The target was the archaeal GMP synthase [glutamine-hydrolyzing] subunit A.

Target sequence: MRELKILVVNNYGQFCHLIHRAVRDLDMDTKIIPNVTPIEDILAEEPDGLILSGGPEMERAGLCFDYVREIDIPILGICLGHQAIALAYGGHVHSGKKGGYAEIEIEVIEEDDILRGLGPKITVWASHADEVAILPEGFIHLARSDICEIEAMRHPTKPIYGVQWHPEVSHTKKGDELLTNFFEVCDRY

Starting binder, the first reference: MSLEEKLEKLKERDPDLEELMMAFTEAVTNPKFKYSDEEIFEIQNAIAKRASNEDLDLLEEFLLSQ

Predicted complex (target, then binder):
Amino acid sequence: MRELKILVVNNYGQFCHLIHRAVRDLDMDTKIIPNVTPIEDILAEEPDGLILSGGPEMERAGLCFDYVREIDIPILGICLGHQAIALAYGGHVHSGKKGGYAEIEIEVIEEDDILRGLGPKITVWASHADEVAILPEGFIHLARSDICEIEAMRHPTKPIYGVQWHPEVSHTKKGDELLTNFFEVCDRY
Amino acid sequence: MSLEEKLEKLKERDPDLEELMMAFTEAVTNPKFKYSDEEIFEIQNAIAKRASNEDLDLLEEFLLSQ
Repeated sequence: MRELKILVVNNYGQFCHLIHRAVRDLDMDTKIIPNVTPIEDILAEEPDGLILSGGPEMERAGLCFDYVREIDIPILGICLGHQAIALAYGGHVHSGKKGGYAEIEIEVIEEDDILRGLGPKITVWASHADEVAILPEGFIHLARSDICEIEAMRHPTKPIYGVQWHPEVSHTKKGDELLTNFFEVCDRY
Repeated sequence: MSLEEKLEKLKERDPDLEELMMAFTEAVTNPKFKYSDEEIFEIQNAIAKRASNEDLDLLEEFLLSQ
């Protein structure tokens, strides 16, 4: 796989710097950018992919809705980024009953693309109060857990993926494999 | 080695990085102490540029203990 340029969009969560570390340690050209970076400036960088970080609240997601709808390269949304993708495409987000915290078990429903080789179950780190309640029309349901039905999803035709858990946190099993699968999408796009 | 001992060793070795890590942790975990998005970005960028992987492991441990 060639060295890809991956931009990490900062939504001001606890772990954005760990996303950056994980991408860099997988030998990609990467940097963290503000979530208010104009789309023309993003495109001028000629990135091969975007990763949208977690964050404390959707009101501080900046231009992420515009990025997801308008930028034509692979996009992976993590935690709040996953929820932003759902909202941008007509899904719904609500507060979970208890949220997801600490280690949970994910059931892989569909191993297509980013979850290839990760099933049937993986242990991951969750840190979220909100969850995707209604999958956007046409989106493919990739994973679930006992606490959160829509743990992962993808767009039916565009290379846009979301995961509710944190692949960048050390407690998540196979987090690097998930990121490598996303890079393979970026490399062939 | 305890988390507190690791943080004390970091402060001895690189007090500026320790200060950035403390400020970042407060910014993302303490709702009463307001930082602007620009301040958080600058702190996070400075950490990303300066920290070794061992330093980032320590920051992760500290964040998860909060």

All structures and binding effects described here were computed rather than measured.

## Trial 1: D57Y

D57Y was predicted to weaken binding greatly. In the binder's fourth helix, D57 had formed a salt bridge with target R21. The tyrosine variant could not be placed reliably on the target, plausibly because a bulky neutral ring cannot replace that charge pairing.

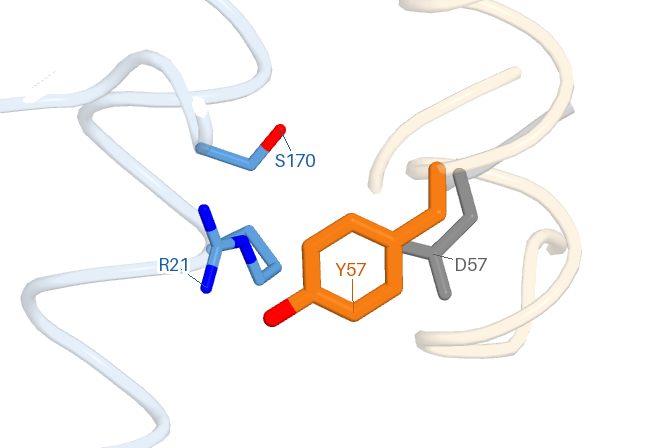
D57Y, with the old side chain gray, the new one orange, and target R21 and S170 blue. Each close-up shows one of several predicted models, with close polar atoms joined by dashes; the discussion ignores those that don't recur across predictions.

## Trial 2: Q44R

With Q44R in place, predicted binding fell sharply. Q44, in the binder's third helix, had hydrogen-bonded to target N10. Arginine gave no trustworthy complex, suggesting that a long, positive side chain suited this site poorly.

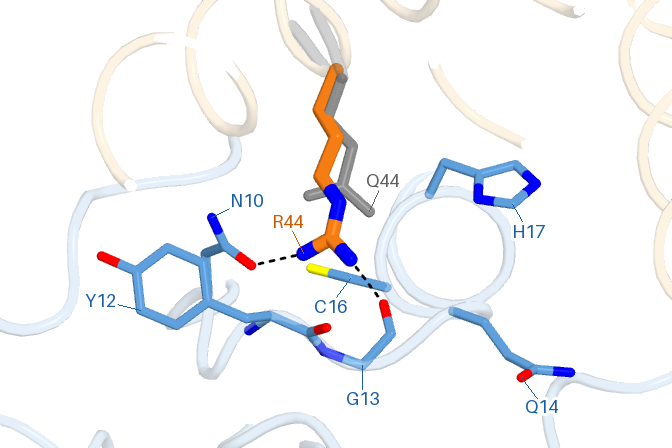
Q44R beside target N10, C16 and H17.

## Trial 3: I40T

Given I40T, the binder's modelled hold stayed about level, and the reference stood. Both side chains rested against target Y12, while binder Q44 added a contact with target C16. The larger isoleucine seemed dispensable.

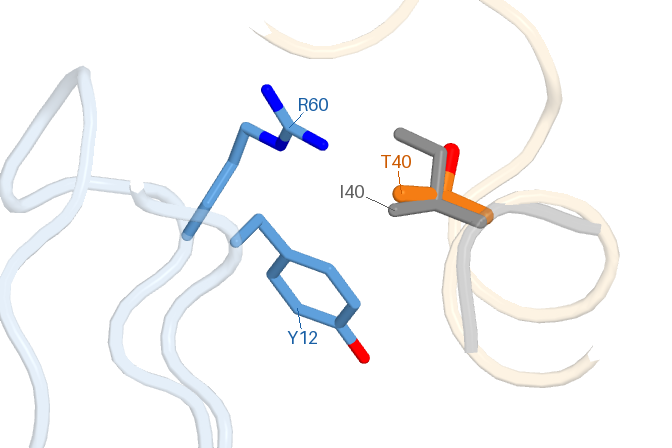
I40T with target Y12 and R60.

## Trial 4: L64M

L64M was predicted to strengthen binding and became the reference. Near the binder's C terminus, leucine had touched target F15 and W125; the longer, flexible methionine also reached V169 and H171. Elsewhere, binder Q44 gained packing and a hydrogen bond with target H17, and binder L63 met target F15, so the benefit may have been partly indirect.

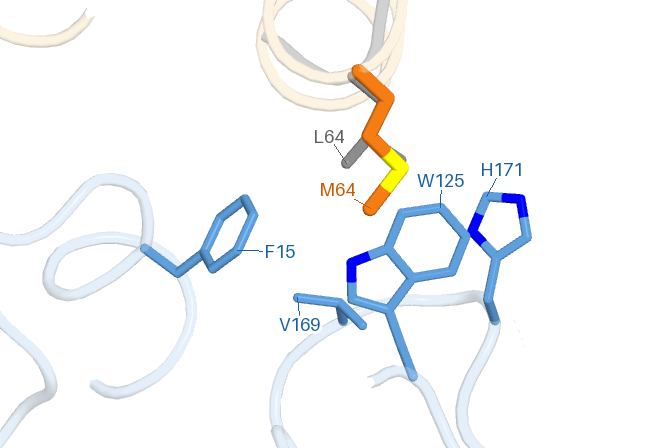
L64M among target F15, W125, V169 and H171.

## Trial 5: F62Y and M64F

With F62Y and M64F together, computed binding rose, and both were carried forward. Binder position 62 made no lasting target contact with either side chain, and F64 touched the same residues as methionine had. The contacts did not explain the gain, and neither edit could be credited alone.

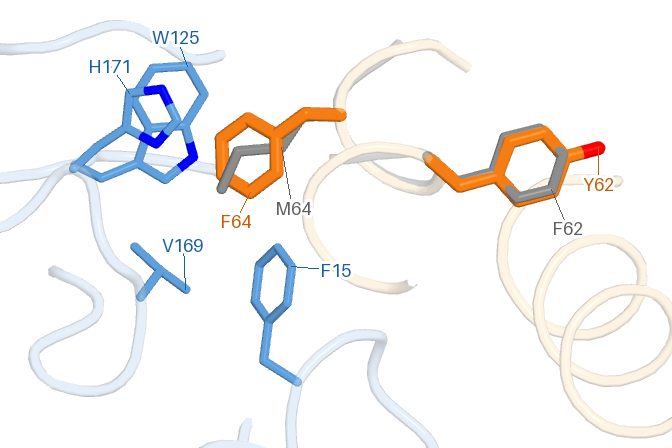
M64F and F62Y, with target F15, W125, V169 and H171.

## Trial 6: Q44S

Under Q44S, the predicted grip hardly changed, and glutamine stayed. Q44 had hydrogen-bonded to target N10 and H17 and leaned against C16 and H17, whereas serine only grazed these residues and I32. Apparently the glutamine's interactions brought little net benefit.

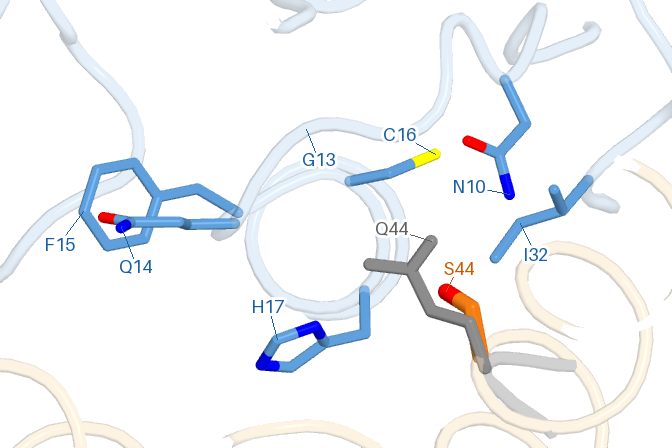
Q44S near target N10, C16, H17 and I32.

## Trial 7: N53D

The prediction for N53D was much weaker binding. Binder N53 had hydrogen-bonded to R24 and D25 on a target helix. Aspartate kept a backbone hydrogen bond to target R21 and made salt bridges with R21 and R24, but put negative charge beside D25. That repulsion may have outweighed the new pairings; binder Q44 and F41 also lost contacts.

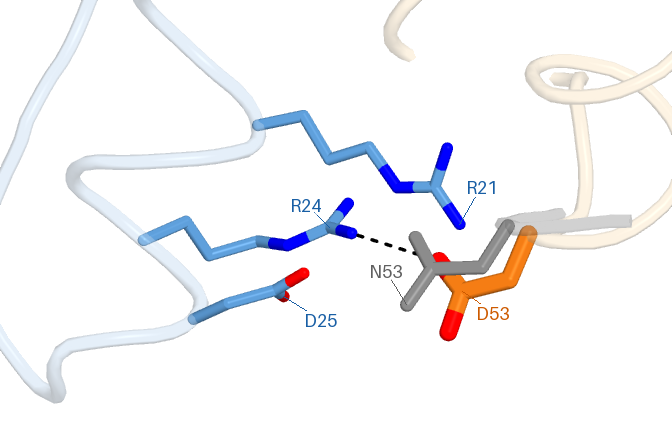
N53D facing target R21, R24 and D25.

## Trial 8: E60T

With E60T, modelled binding dropped steeply. Binder E60 had lain against target L18, V169 and S170, paired with R21, and hydrogen-bonded to S170, including its backbone. Threonine, short and neutral, probably could not span these partners, and no dependable binding mode emerged.

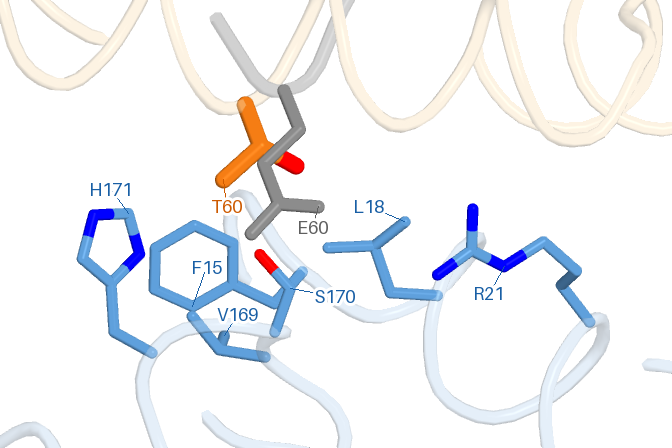
E60T with target L18, R21, V169 and S170.

## Trial 9: E60F

Once E60F was present, the expected hold loosened greatly, and the binder's placement became uncertain. Phenylalanine offered ample nonpolar surface, but its ring could not reproduce glutamate's polar bonds to target R21 and S170, a likely reason for the loss.

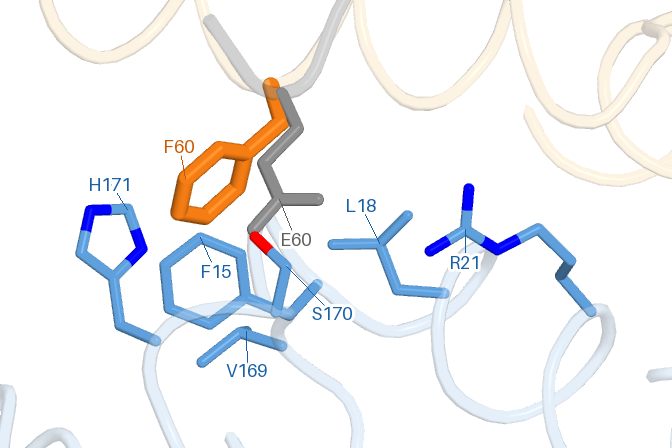
E60F beside target L18, R21, V169 and S170.

## Trial 10: N53A

N53A was computed to weaken binding severely and left no convincing complex. Alanine lacks the amide that had linked the binder to target R24 and D25. Taken with N53D, this suggested a need for a polar but neutral group between those opposite charges.

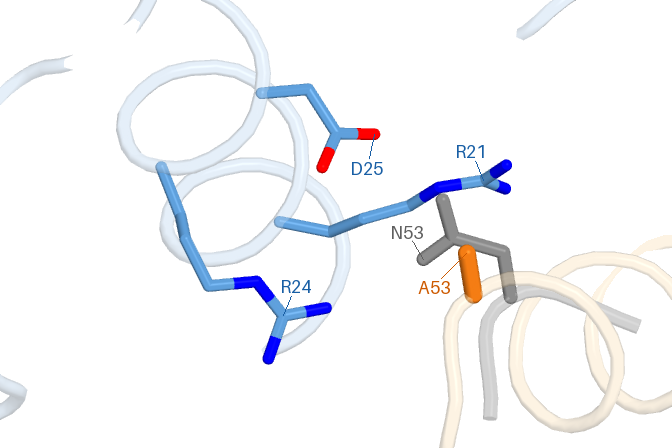
N53A with target R21, R24 and D25.

## Trial 11: E60D

With E60D in place, predicted binding fell far below the reference, with no reliable docking. Aspartate preserved the charge but was one methylene shorter, so reach toward target S170 and R21 appeared to matter.

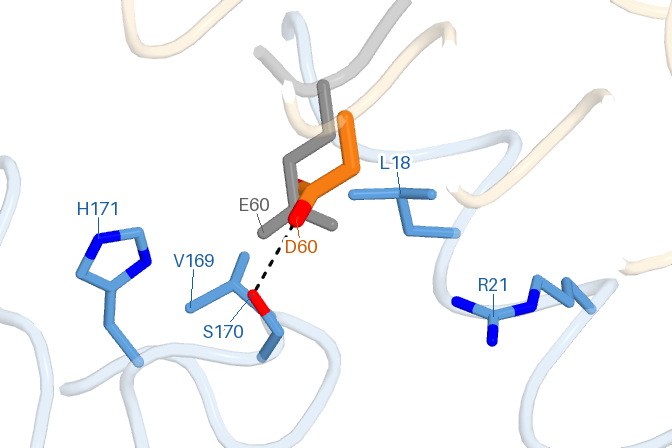
E60D near target R21, V169 and S170.

## Trial 12: Q44K and L56R

Given both Q44K and L56R, the modelled grip slackened drastically, and the binder could not be positioned with confidence. Lysine echoed the earlier arginine at 44, while L56R put positive charge where the binder had nestled against target R21. Either edit could have been responsible.

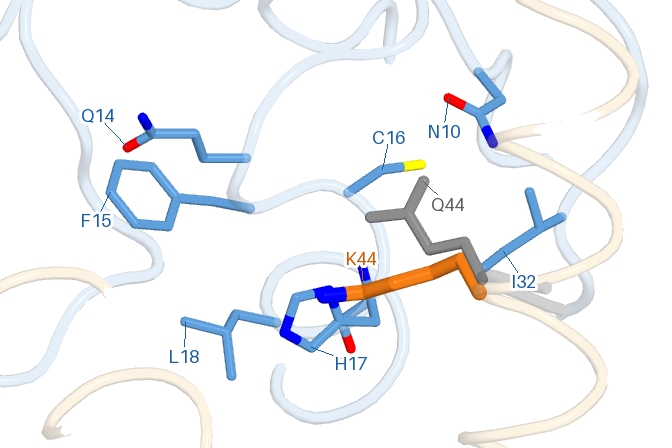
Q44K, laid onto the earlier design's pose, with target N10, C16 and H17.

## Trial 13: F64Y

F64Y was predicted to leave binding essentially unchanged and was not kept. Tyrosine retained contact with target F15, W125 and H171 but not V169, so the added hydroxyl brought no evident advantage.

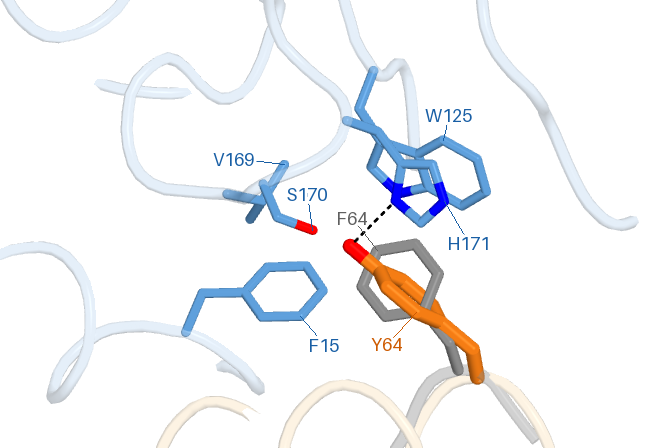
F64Y among target F15, W125, V169 and H171.

## Trial 14: V28S

With V28S, computed binding stayed roughly level, and valine remained. From the binder's second helix, either residue touched Q14 in a target loop, a contact that seemed not to require a hydrophobic side chain.

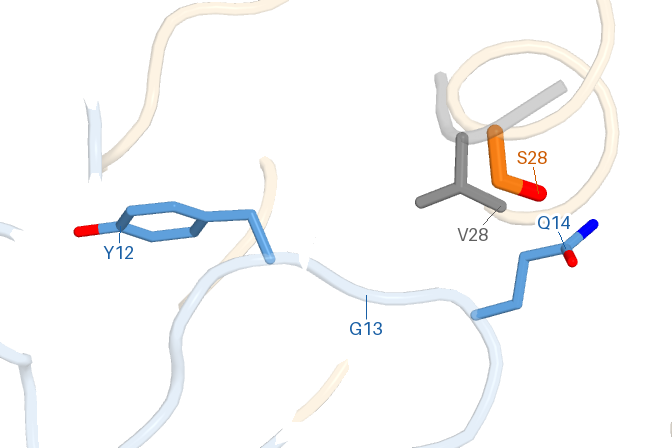
V28S beside target Y12, G13 and Q14.

## Trial 15: Q44D

With Q44D present, the predicted hold tightened, making this the reference. Aspartate kept the hydrogen bonds to target N10 and H17 while giving up glutamine's packing against C16 and H17, and binder L56 gained contact with H17. A compact carboxylate may have accepted those bonds more favorably, consistent with the poor showing of the positively charged variants.

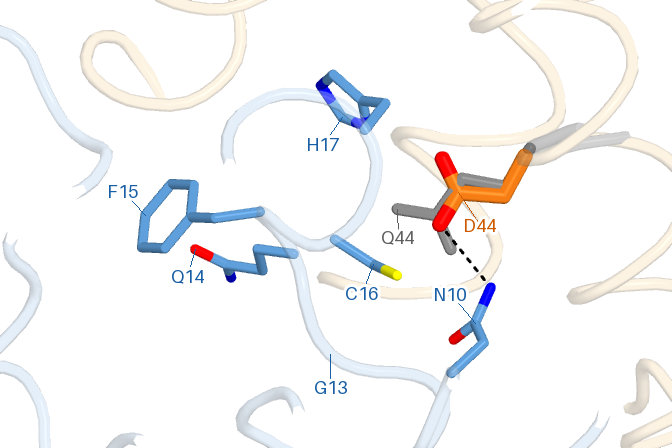
Q44D with target N10, C16 and H17.

## Trial 16: F41W

F41W was expected to weaken binding greatly. From the binder's third helix, F41 had fitted against target N10, I32, I33 and P34. Tryptophan retained only P34, and binder L56 lost target H17. The indole was probably too large to sit the same way.

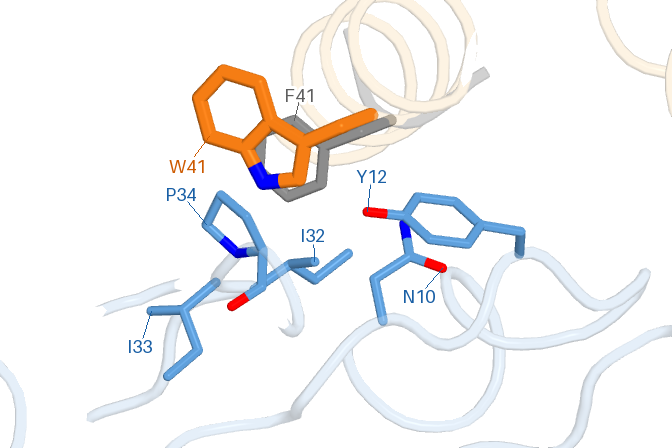
F41W near target N10, I32, I33 and P34.

## Trial 17: F64L

With F64L in place, modelled binding stayed about the same, and phenylalanine was retained. Leucine kept target F15 and W125 but lost V169 and H171, and binder L63 lost target F15. Those extra contacts thus seemed dispensable in this background, although replacing leucine had helped earlier; the contacts did not resolve the difference.

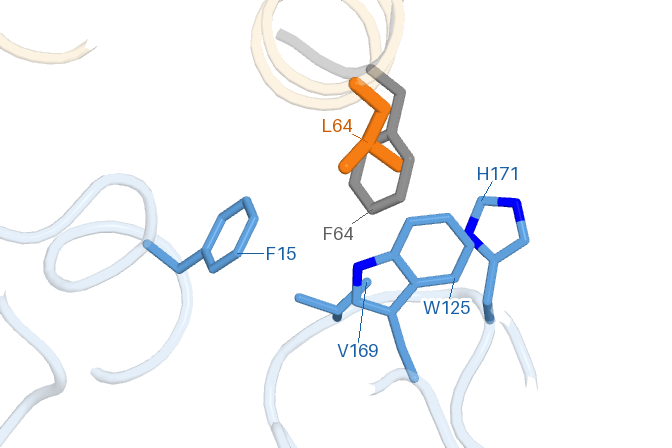
F64L with target F15, W125, V169 and H171.

## What the target wanted

The best design carried Q44D, F62Y and L64F relative to the start. It was predicted to bind far better than the starting binder, with a confidently modelled interface.

Final sequence: MSLEEKLEKLKERDPDLEELMMAFTEAVTNPKFKYSDEEIFEIDNAIAKRASNEDLDLLEEYLFSQ

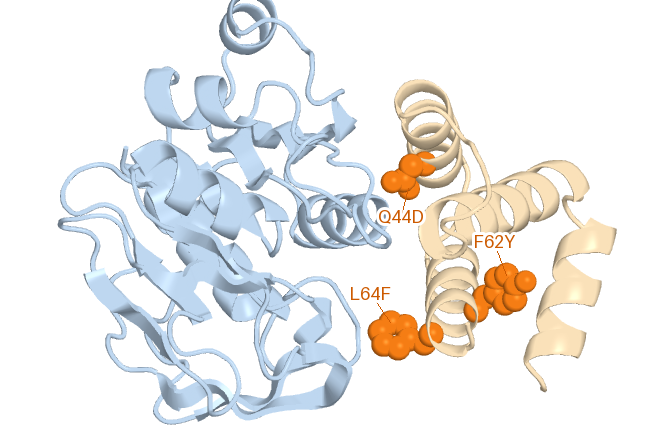
The whole final complex, with the target pale blue, the binder pale orange, and side chains that differ from the start as orange spheres.

The predictions favored closely matched polar residues along the binder's fourth helix: a neutral asparagine at 53 for target R24 and D25, an aspartate at 57 for R21, and a full-length glutamate at 60. In the final complex, that glutamate kept its hydrogen bonds to target S170, though not its salt bridge. On the third helix, they favored phenylalanine at 41 against target I32, I33 and P34, and aspartate at 44 for N10 and H17.

Binder position 64 accepted several sizeable nonpolar or aromatic side chains against target F15 and W125, while 28 and 40 tolerated smaller polar ones. The predictions argued against tryptophan at 41, long positive residues at 44, aspartate or alanine at 53, tyrosine at 57, and a shorter or uncharged side chain at 60.